The target is the CS domain of cysteine and histidine-rich domain-containing protein 1 from Caenorhabditis elegans.

Target sequence: VSKFREDWFSSNGFVTINVYCRGALPETANIVSDGHTVRVSMKHGFGNASVDLDYDLWDEVIPEESRVVIGERKVEISLKQKHGTGWPRLK

Starting antibody Fv, numbered sequentially along each chain: VH: QVQLQESGPGLVKPSQTLSLTCSFSGFSLSTEGYSAGWIRQPSGKGLEWLAHINRRDYKNYNPSLKSRLTISKDTSKNQVSLKITSVTAADTAVYFCARIRNAYFYFDSWGQGTLVTVSS VL: DIQMTQSTSSLSASVGDRVTITCRASQSIYLDLNWYQQKPGKAVKLLIYWTSNLQSGVPSRFSGSGSGTDYTLTISSLQQEDFATYFCQQARSFPLTFGQGTKLEIK

Co-folded model of the target and the binder:
Amino acid sequence: VSKFREDWFSSNGFVTINVYCRGALPETANIVSDGHTVRVSMKHGFGNASVDLDYDLWDEVIPEESRVVIGERKVEISLKQKHGTGWPRLK
Amino acid sequence: QVQLQESGPGLVKPSQTLSLTCSFSGFSLSTEGYSAGWIRQPSGKGLEWLAHINRRDYKNYNPSLKSRLTISKDTSKNQVSLKITSVTAADTAVYFCARIRNAYFYFDSWGQGTLVTVSS
Amino acid sequence: DIQMTQSTSSLSASVGDRVTITCRASQSIYLDLNWYQQKPGKAVKLLIYWTSNLQSGVPSRFSGSGSGTDYTLTISSLQQEDFATYFCQQARSFPLTFGQGTKLEIK
């Protein structure tokens, strides 16, 4: 269960999850996926706290074409859909 | 308390198909956040991840063996199976099934292992 | 593929010793490192996940640390039951890969 507010949408063959976590440290960000499950981990709070975000996704993604972008006020997780169809829900 | 039990043929002839089954108790293969998978260990050697399958039947295979591996599950029997085709002596190993926590892809429960020997 | 190297294949220590086992990844793995204990004839046991998180039921004398490519498992006061082989495993990318193991022998 995520402690942070999030939203998601899909566009152009990607599912994007915005996680509203301020102060995440880009050099600590990591994404691991087997194609249906995604874990994003990072540190924040000057390295004193860890964040783990788990997604057991609705459909398959391509991890090698997926990325995590750390901003000042949010973390953006862009997941490349294997099948470019709309998802009725994220999980 | 989760328990895993491997079942296998013991002895398999070269070129045949090796079939393994893992039975789970105290844990449902439908549980969110977990996968089930297989690891092998040749005698006196290290551990090699082979494949895993999650609750939605997504499958992931070690690419070095992918053309020879098939993983499947039977949710009604709470079992996971692995087939390895065209076996050779290099496939002789102890085969473990394990539960995988998807969050960190660690193997948090393992079976005792079953030895499979490939021999004429 | 990410290769995991445990440079020490075997080491001997006495009960009460502080023991450190090292593991090196062929590239940065960002704390995605797990440790396991294997005893002959027994199921493999998870000790530590994500570098430093102690698995439930594992004695507190076990700890893990590291970053980047270099990771360690420490046993602060070695006990008789700690005779075993220890494996590291990276969870950064697939295929999941293990170190070749470090056999710890009690003197």

All structures and binding outcomes described here come from prediction, and none has been measured.

## Step 1: Heavy-chain 58 and light-chain 92

What happens when heavy-chain Tyr58 in CDR-H2 changes to Arg and light-chain Arg92 in CDR-L3 changes to Lys?

The pair outperforms the start in silico and becomes the running best. The starting antibody has no reliably predicted position on the target, whereas this one does. Heavy-chain Arg58 rests against target His36 and hydrogen bonds to the backbone of target Trp58. Light-chain Lys92 lies against target Asn30, hydrogen bonding to it and to the Ile31 backbone. This step alone cannot divide the credit.

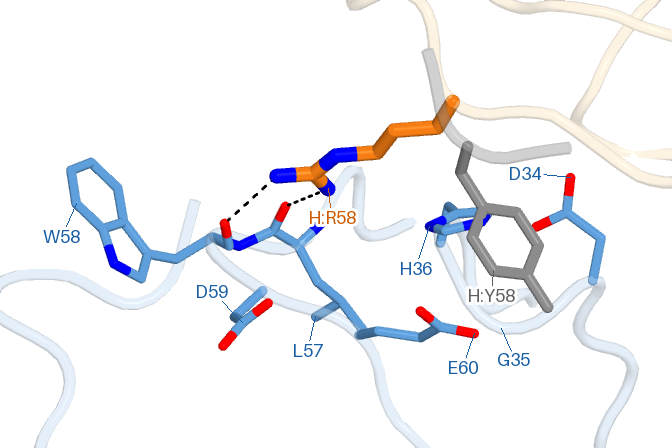
Heavy-chain Tyr58 to Arg, with the old side chain in gray, the new one in orange and target residues, including His36 and Trp58, in blue. Here and below, any dashes link polar atoms that lie close in one sampled model; the discussion ignores those that don't recur across predictions.

## Step 2: Heavy-chain 100 and 102, light-chain 32

How does the design fare with heavy-chain Ile100 to Leu and Asn102 to Ala in CDR-H3, plus light-chain Asp32 to Asn in CDR-L1?

It ranks higher, and all three substitutions are carried forward. Heavy-chain position 100 has no lasting target contact before or after, and position 102 only grazes target Thr37. Light-chain Asn32 replaces a salt bridge to target Arg39 with a hydrogen bond and loses the bond to target Asn30. Nearby, heavy-chain Ala103 and Phe105 gain packing against target Arg39 and Ser33, respectively. CDR-H3 may sit better, but no single cause is isolated.

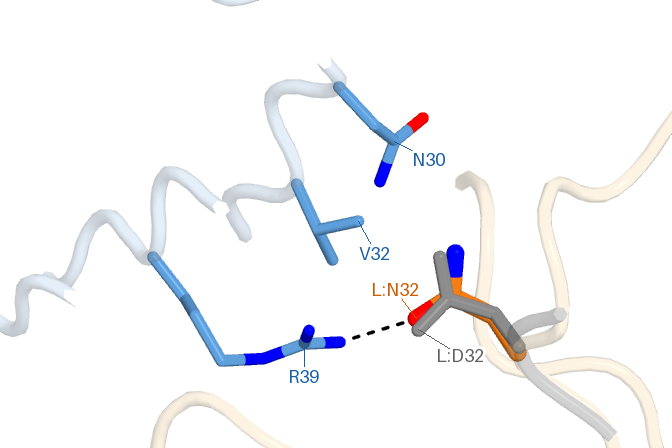
Light-chain Asp32 to Asn, with target Asn30, Val32 and Arg39.

## Step 3: Light-chain 50

What is the effect of light-chain Trp50 to Gly in CDR-L2?

The substitution is expected to enhance affinity and joins the running best. The tryptophan only brushes target Arg39 and Ser41, and glycine makes no stable contact. Heavy-chain Ala103 trades packing on target Arg39 for a backbone hydrogen bond to Thr37, while heavy-chain Tyr104 shifts from hydrogen bonding with target Asp52 to packing against it. Removing a bulky ring that contributes little may give CDR-H3 room to settle.

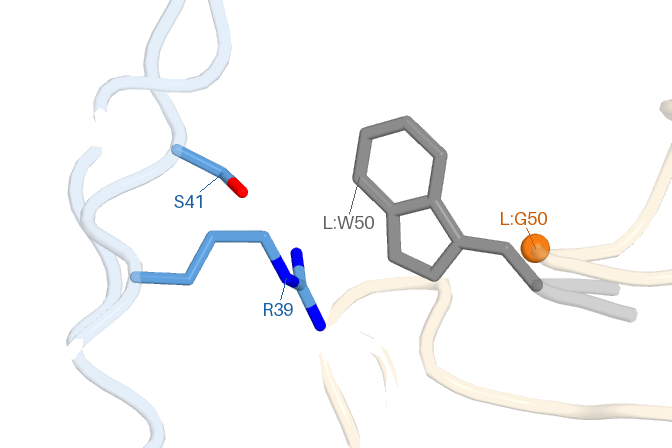
Light-chain Trp50 to Gly, with target Arg39 and Ser41.

## Step 4: Heavy-chain 56

How does heavy-chain Arg56 to Ser, in CDR-H2, compare with the running best?

It is inferior by the score and is dropped. The arginine forms a salt bridge with target Asp56 and a hydrogen bond to the Leu57 backbone, and the short, neutral serine keeps neither. Heavy-chain Arg58 takes over both contacts, but heavy-chain Arg55 loses its own bridge to target Asp56. Hydrogen bonds from heavy-chain Asn60 and Ala103 also disappear, suggesting that Arg56 helps position its neighbours.

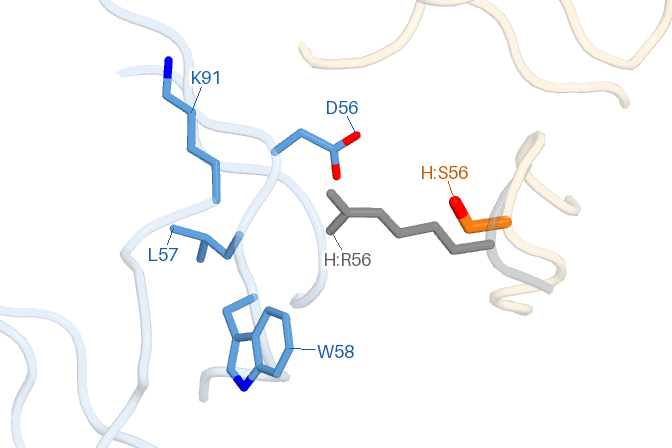
Heavy-chain Arg56 to Ser, with target Asp56, Leu57 and Trp58.

## Step 5: Heavy-chain 103

What follows from heavy-chain Ala103 to Gly in CDR-H3?

This design is superior by the score and becomes the running best. Glycine keeps the backbone hydrogen bond to target Arg39 but loses the one to Thr37. Meanwhile, heavy-chain Ala102 comes to rest against target Thr37, and heavy-chain Tyr104 regains its hydrogen bond to target Asp52. Position 103 touches the target through its backbone, so glycine's flexibility plausibly lets the flanking residues fit the target's strands better.

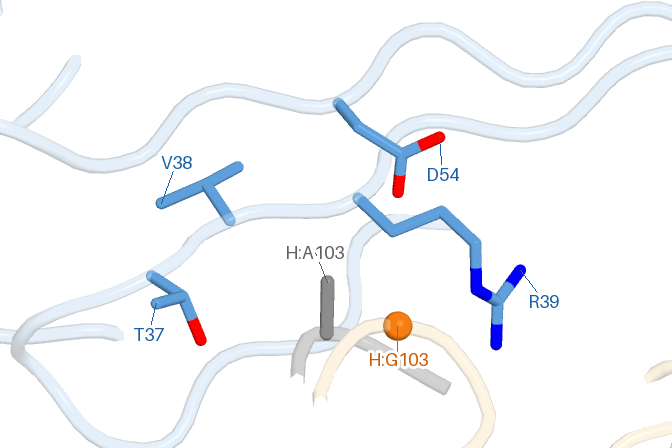
Heavy-chain Ala103 to Gly, with target Thr37, Val38, Arg39 and Asp54.

## Step 6: Light-chain 30 and 32

What do light-chain Tyr30 to His and Asn32 to Trp do together in CDR-L1?

They rank far lower and are discarded. In the running best, Tyr30 lies against target Asn30, and light-chain Asn32 now hydrogen bonds to both target Asn30 and Arg39. After the substitutions, the antibody can no longer be placed with confidence. Tryptophan may be too large for this polar site, but there are no dependable new contacts to inspect, and the histidine may share responsibility.

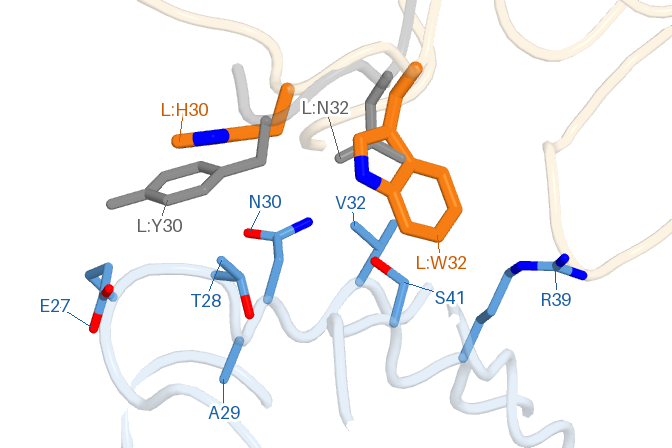
Light-chain Tyr30 to His and Asn32 to Trp, with target Glu27, Asn30, Val32 and Arg39.

## Step 7: Light-chain 30 and 31

Where does the design stand after light-chain Tyr30 to Ser and Leu31 to Tyr?

It ranks about the same, so the running best stays. Serine gives up the packing against target Asn30, and neither residue at light-chain 31 engages the target steadily. Three neighbouring or more distant residues, light-chain Asn32, light-chain Lys92 and heavy-chain Arg56, lose hydrogen bonds. However, heavy-chain Glu32 and Gly33 gain contacts with target Asp56, and Glu32 forms a salt bridge with target Lys91. These changes may offset one another, and the Tyr30 ring appears dispensable.

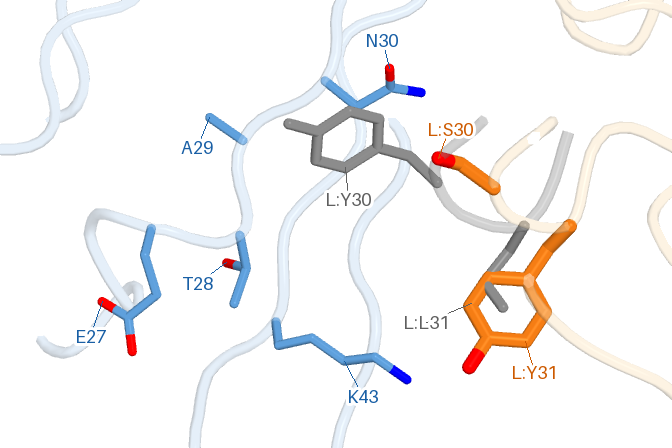
Light-chain Tyr30 to Ser and Leu31 to Tyr, with target Glu27, Asn30 and Lys43.

## Step 8: Light-chain 92

What does light-chain Lys92 to Met do in CDR-L3?

It is expected to hurt, and lysine is retained. Methionine is similar in length but cannot donate lysine's hydrogen bond to the backbone of target Ile31, and it only skims Ile31 and Val32. Light-chain Tyr30 and Asn32 also lose their contacts with target Asn30. This strand of the target seems to need a polar tip on the approaching side chain.

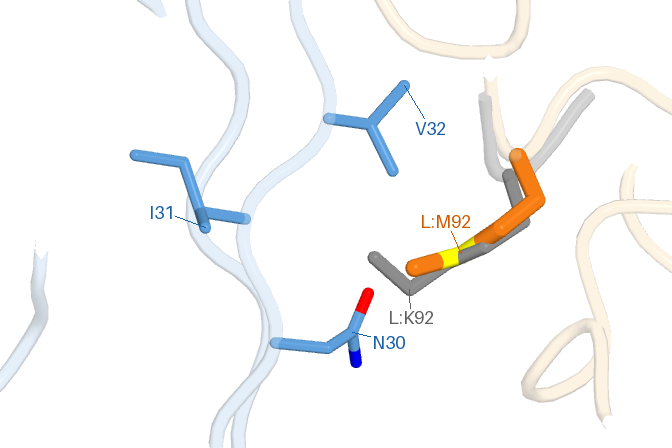
Light-chain Lys92 to Met, with target Asn30, Ile31 and Val32.

## Step 9: Heavy-chain 58

What happens with heavy-chain Arg58 to Tyr, which restores the starting residue?

The reversal underperforms in silico and is not kept. Tyrosine preserves the contacts with target His36 and Trp58 and even adds others with Asp59 and Glu60, while heavy-chain Glu32 and Gly33 also gain contacts. Against this, heavy-chain Arg56 loses its bond to the target Leu57 backbone, and light-chain Tyr30 and Asn32 let go of target Asn30. The contacts alone do not explain the result. Arginine's positive charge may simply suit this acidic region better.

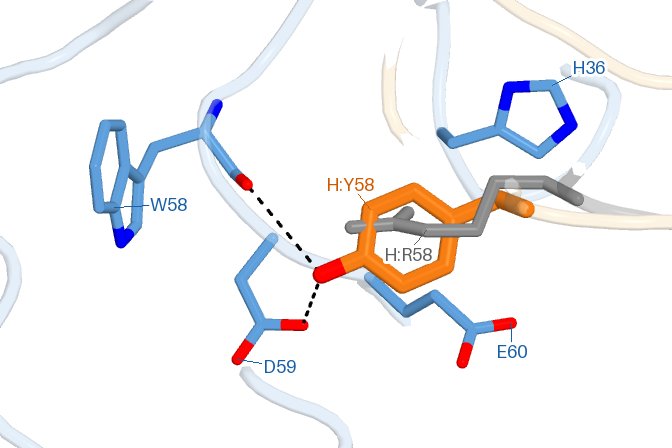
Heavy-chain Arg58 to Tyr, with target His36, Trp58, Asp59 and Glu60.

## Step 10: Light-chain 91

How does light-chain Ala91 to Leu, in CDR-L3, affect the design?

The ranking hardly moves, and alanine stays. Alanine makes glancing contact with target Val32, and the larger leucine reaches Arg39 as well without packing firmly against either. The hydrogen bond to the target Leu57 backbone passes from heavy-chain Arg56 to Arg58. The extra hydrophobic bulk seems to be tolerated without finding a pocket to fill.

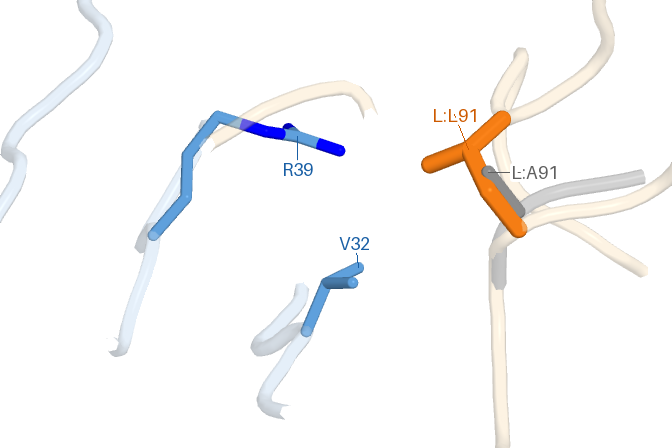
Light-chain Ala91 to Leu, with target Val32 and Arg39.

## Step 11: Light-chain 32

What comes of light-chain Asn32 to Glu?

It is roughly level by the score, leaving the running best unchanged. Glutamate keeps the hydrogen bond to target Asn30, packs against Val32 and forms a salt bridge with Arg39. Hydrogen bonds appear elsewhere too, although light-chain Tyr30 loses its packing. The cost of stripping water from a charged group may cancel the benefit of the new contacts.

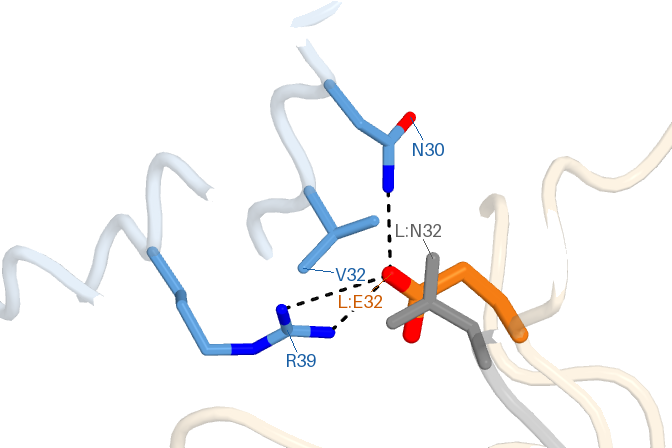
Light-chain Asn32 to Glu, with target Asn30, Val32 and Arg39.

## Step 12: Heavy-chain 104 and light-chain 32

How does heavy-chain Tyr104 to Trp in CDR-H3 fare alongside light-chain Asn32 to Asp?

The pair is expected to reduce affinity and is set aside. Tryptophan still lies against target Arg39 and Asp52 but lacks tyrosine's hydrogen bond to Asp52, and heavy-chain Ala102 loses its packing on target Thr37. The aspartate bonds to target Asn30 and forms a salt bridge with Arg39. Losing the tyrosine hydroxyl is a plausible cause, though the aspartate may contribute.

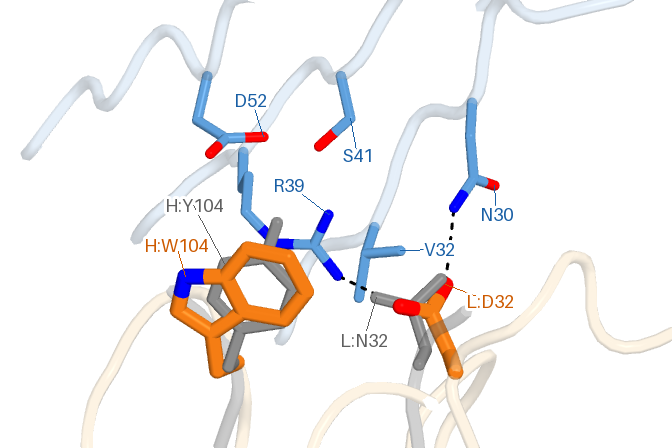
Heavy-chain Tyr104 to Trp and light-chain Asn32 to Asp, with target Asn30, Arg39 and Asp52.

## Step 13: Heavy-chain 104 and light-chain 32 again

What if light-chain Asn32 to Asp is paired with heavy-chain Tyr104 to Met?

This design underperforms the running best by a wide margin in silico and is rejected. Methionine packs against target Arg39 but loses all contact with Asp52, while the aspartate behaves as in step 12. New hydrogen bonds from heavy-chain Arg56 do not make up the deficit. Because the designs in steps 12 and 13 differ only at heavy-chain 104, the comparison favors an aromatic ring there, probably because it spans both target residues.

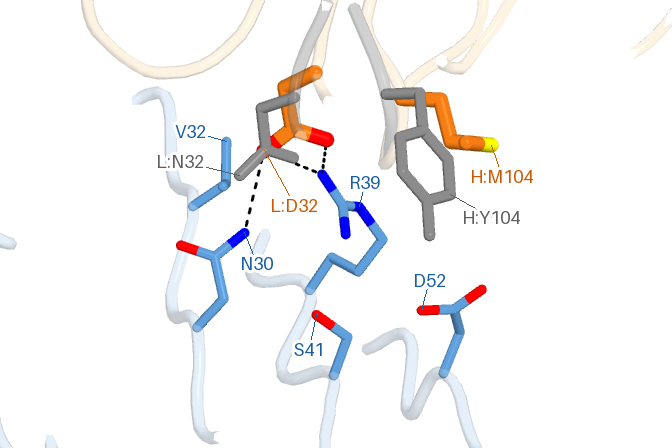
Heavy-chain Tyr104 to Met and light-chain Asn32 to Asp, with target Asn30, Arg39 and Asp52.

## Step 14: Light-chain 92

What is the result of light-chain Lys92 to Arg, a return to the starting residue?

The two rank about equally, and lysine remains. Arginine makes the same hydrogen bond to the target Ile31 backbone. Light-chain Tyr30 and Asn32 lose contact with target Asn30, just as in step 8, which points to the missing backbone bond as methionine's likely weakness. Together with step 9, this suggests that heavy-chain Arg58 is the more important substitution of step 1.

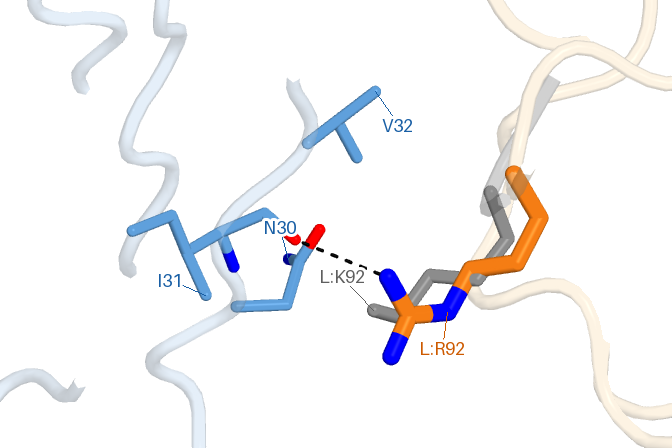
Light-chain Lys92 to Arg, with target Asn30, Ile31 and Val32.

## The overall best and what the predictions favor

The design from step 5 is the overall best, ranking far higher than the start with a confidently predicted interface. It carries heavy-chain Arg58, Leu100, Ala102 and Gly103, and light-chain Asn32, Gly50 and Lys92.

Final sequence: VH: QVQLQESGPGLVKPSQTLSLTCSFSGFSLSTEGYSAGWIRQPSGKGLEWLAHINRRDRKNYNPSLKSRLTISKDTSKNQVSLKITSVTAADTAVYFCARLRAGYFYFDSWGQGTLVTVSS VL: DIQMTQSTSSLSASVGDRVTITCRASQSIYLNLNWYQQKPGKAVKLLIYGTSNLQSGVPSRFSGSGSGTDYTLTISSLQQEDFATYFCQQAKSFPLTFGQGTKLEIK

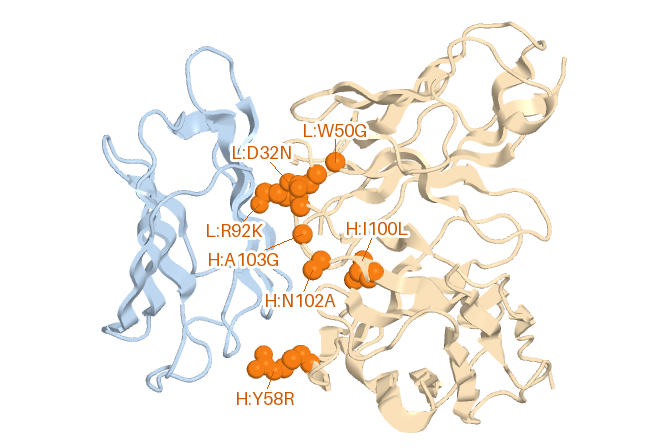
The whole final complex, with the target in pale blue, the binder in pale orange and side chains that differ from the start as orange spheres.

Along the acidic stretch from target Asp56 to Glu60, the predictions favor long, positive side chains in CDR-H2. Heavy-chain Arg55 pairs with target Asp56, while heavy-chain Arg56 and Arg58 bond to the adjoining backbone. Around target Ser33 and Asp34, heavy-chain Phe105 and light-chain Phe94 supply packing, and heavy-chain His52 and Asn60 supply hydrogen bonds, though these four positions are untested.

Across target Arg39 and Asp52, the predictions favor an aromatic residue at heavy-chain 104, with tyrosine in the best design, supported by glycine at heavy-chain 103 and light-chain 50. Near target Asn30 and Ile31, they favor Asn or Glu at light-chain 32 and a long hydrogen bond donor, Lys or Arg, at light-chain 92.

They disfavor serine at heavy-chain 56, tyrosine at heavy-chain 58, methionine at heavy-chain 104 or light-chain 92, tryptophan at light-chain 50, and the light-chain combination of His30 and Trp32.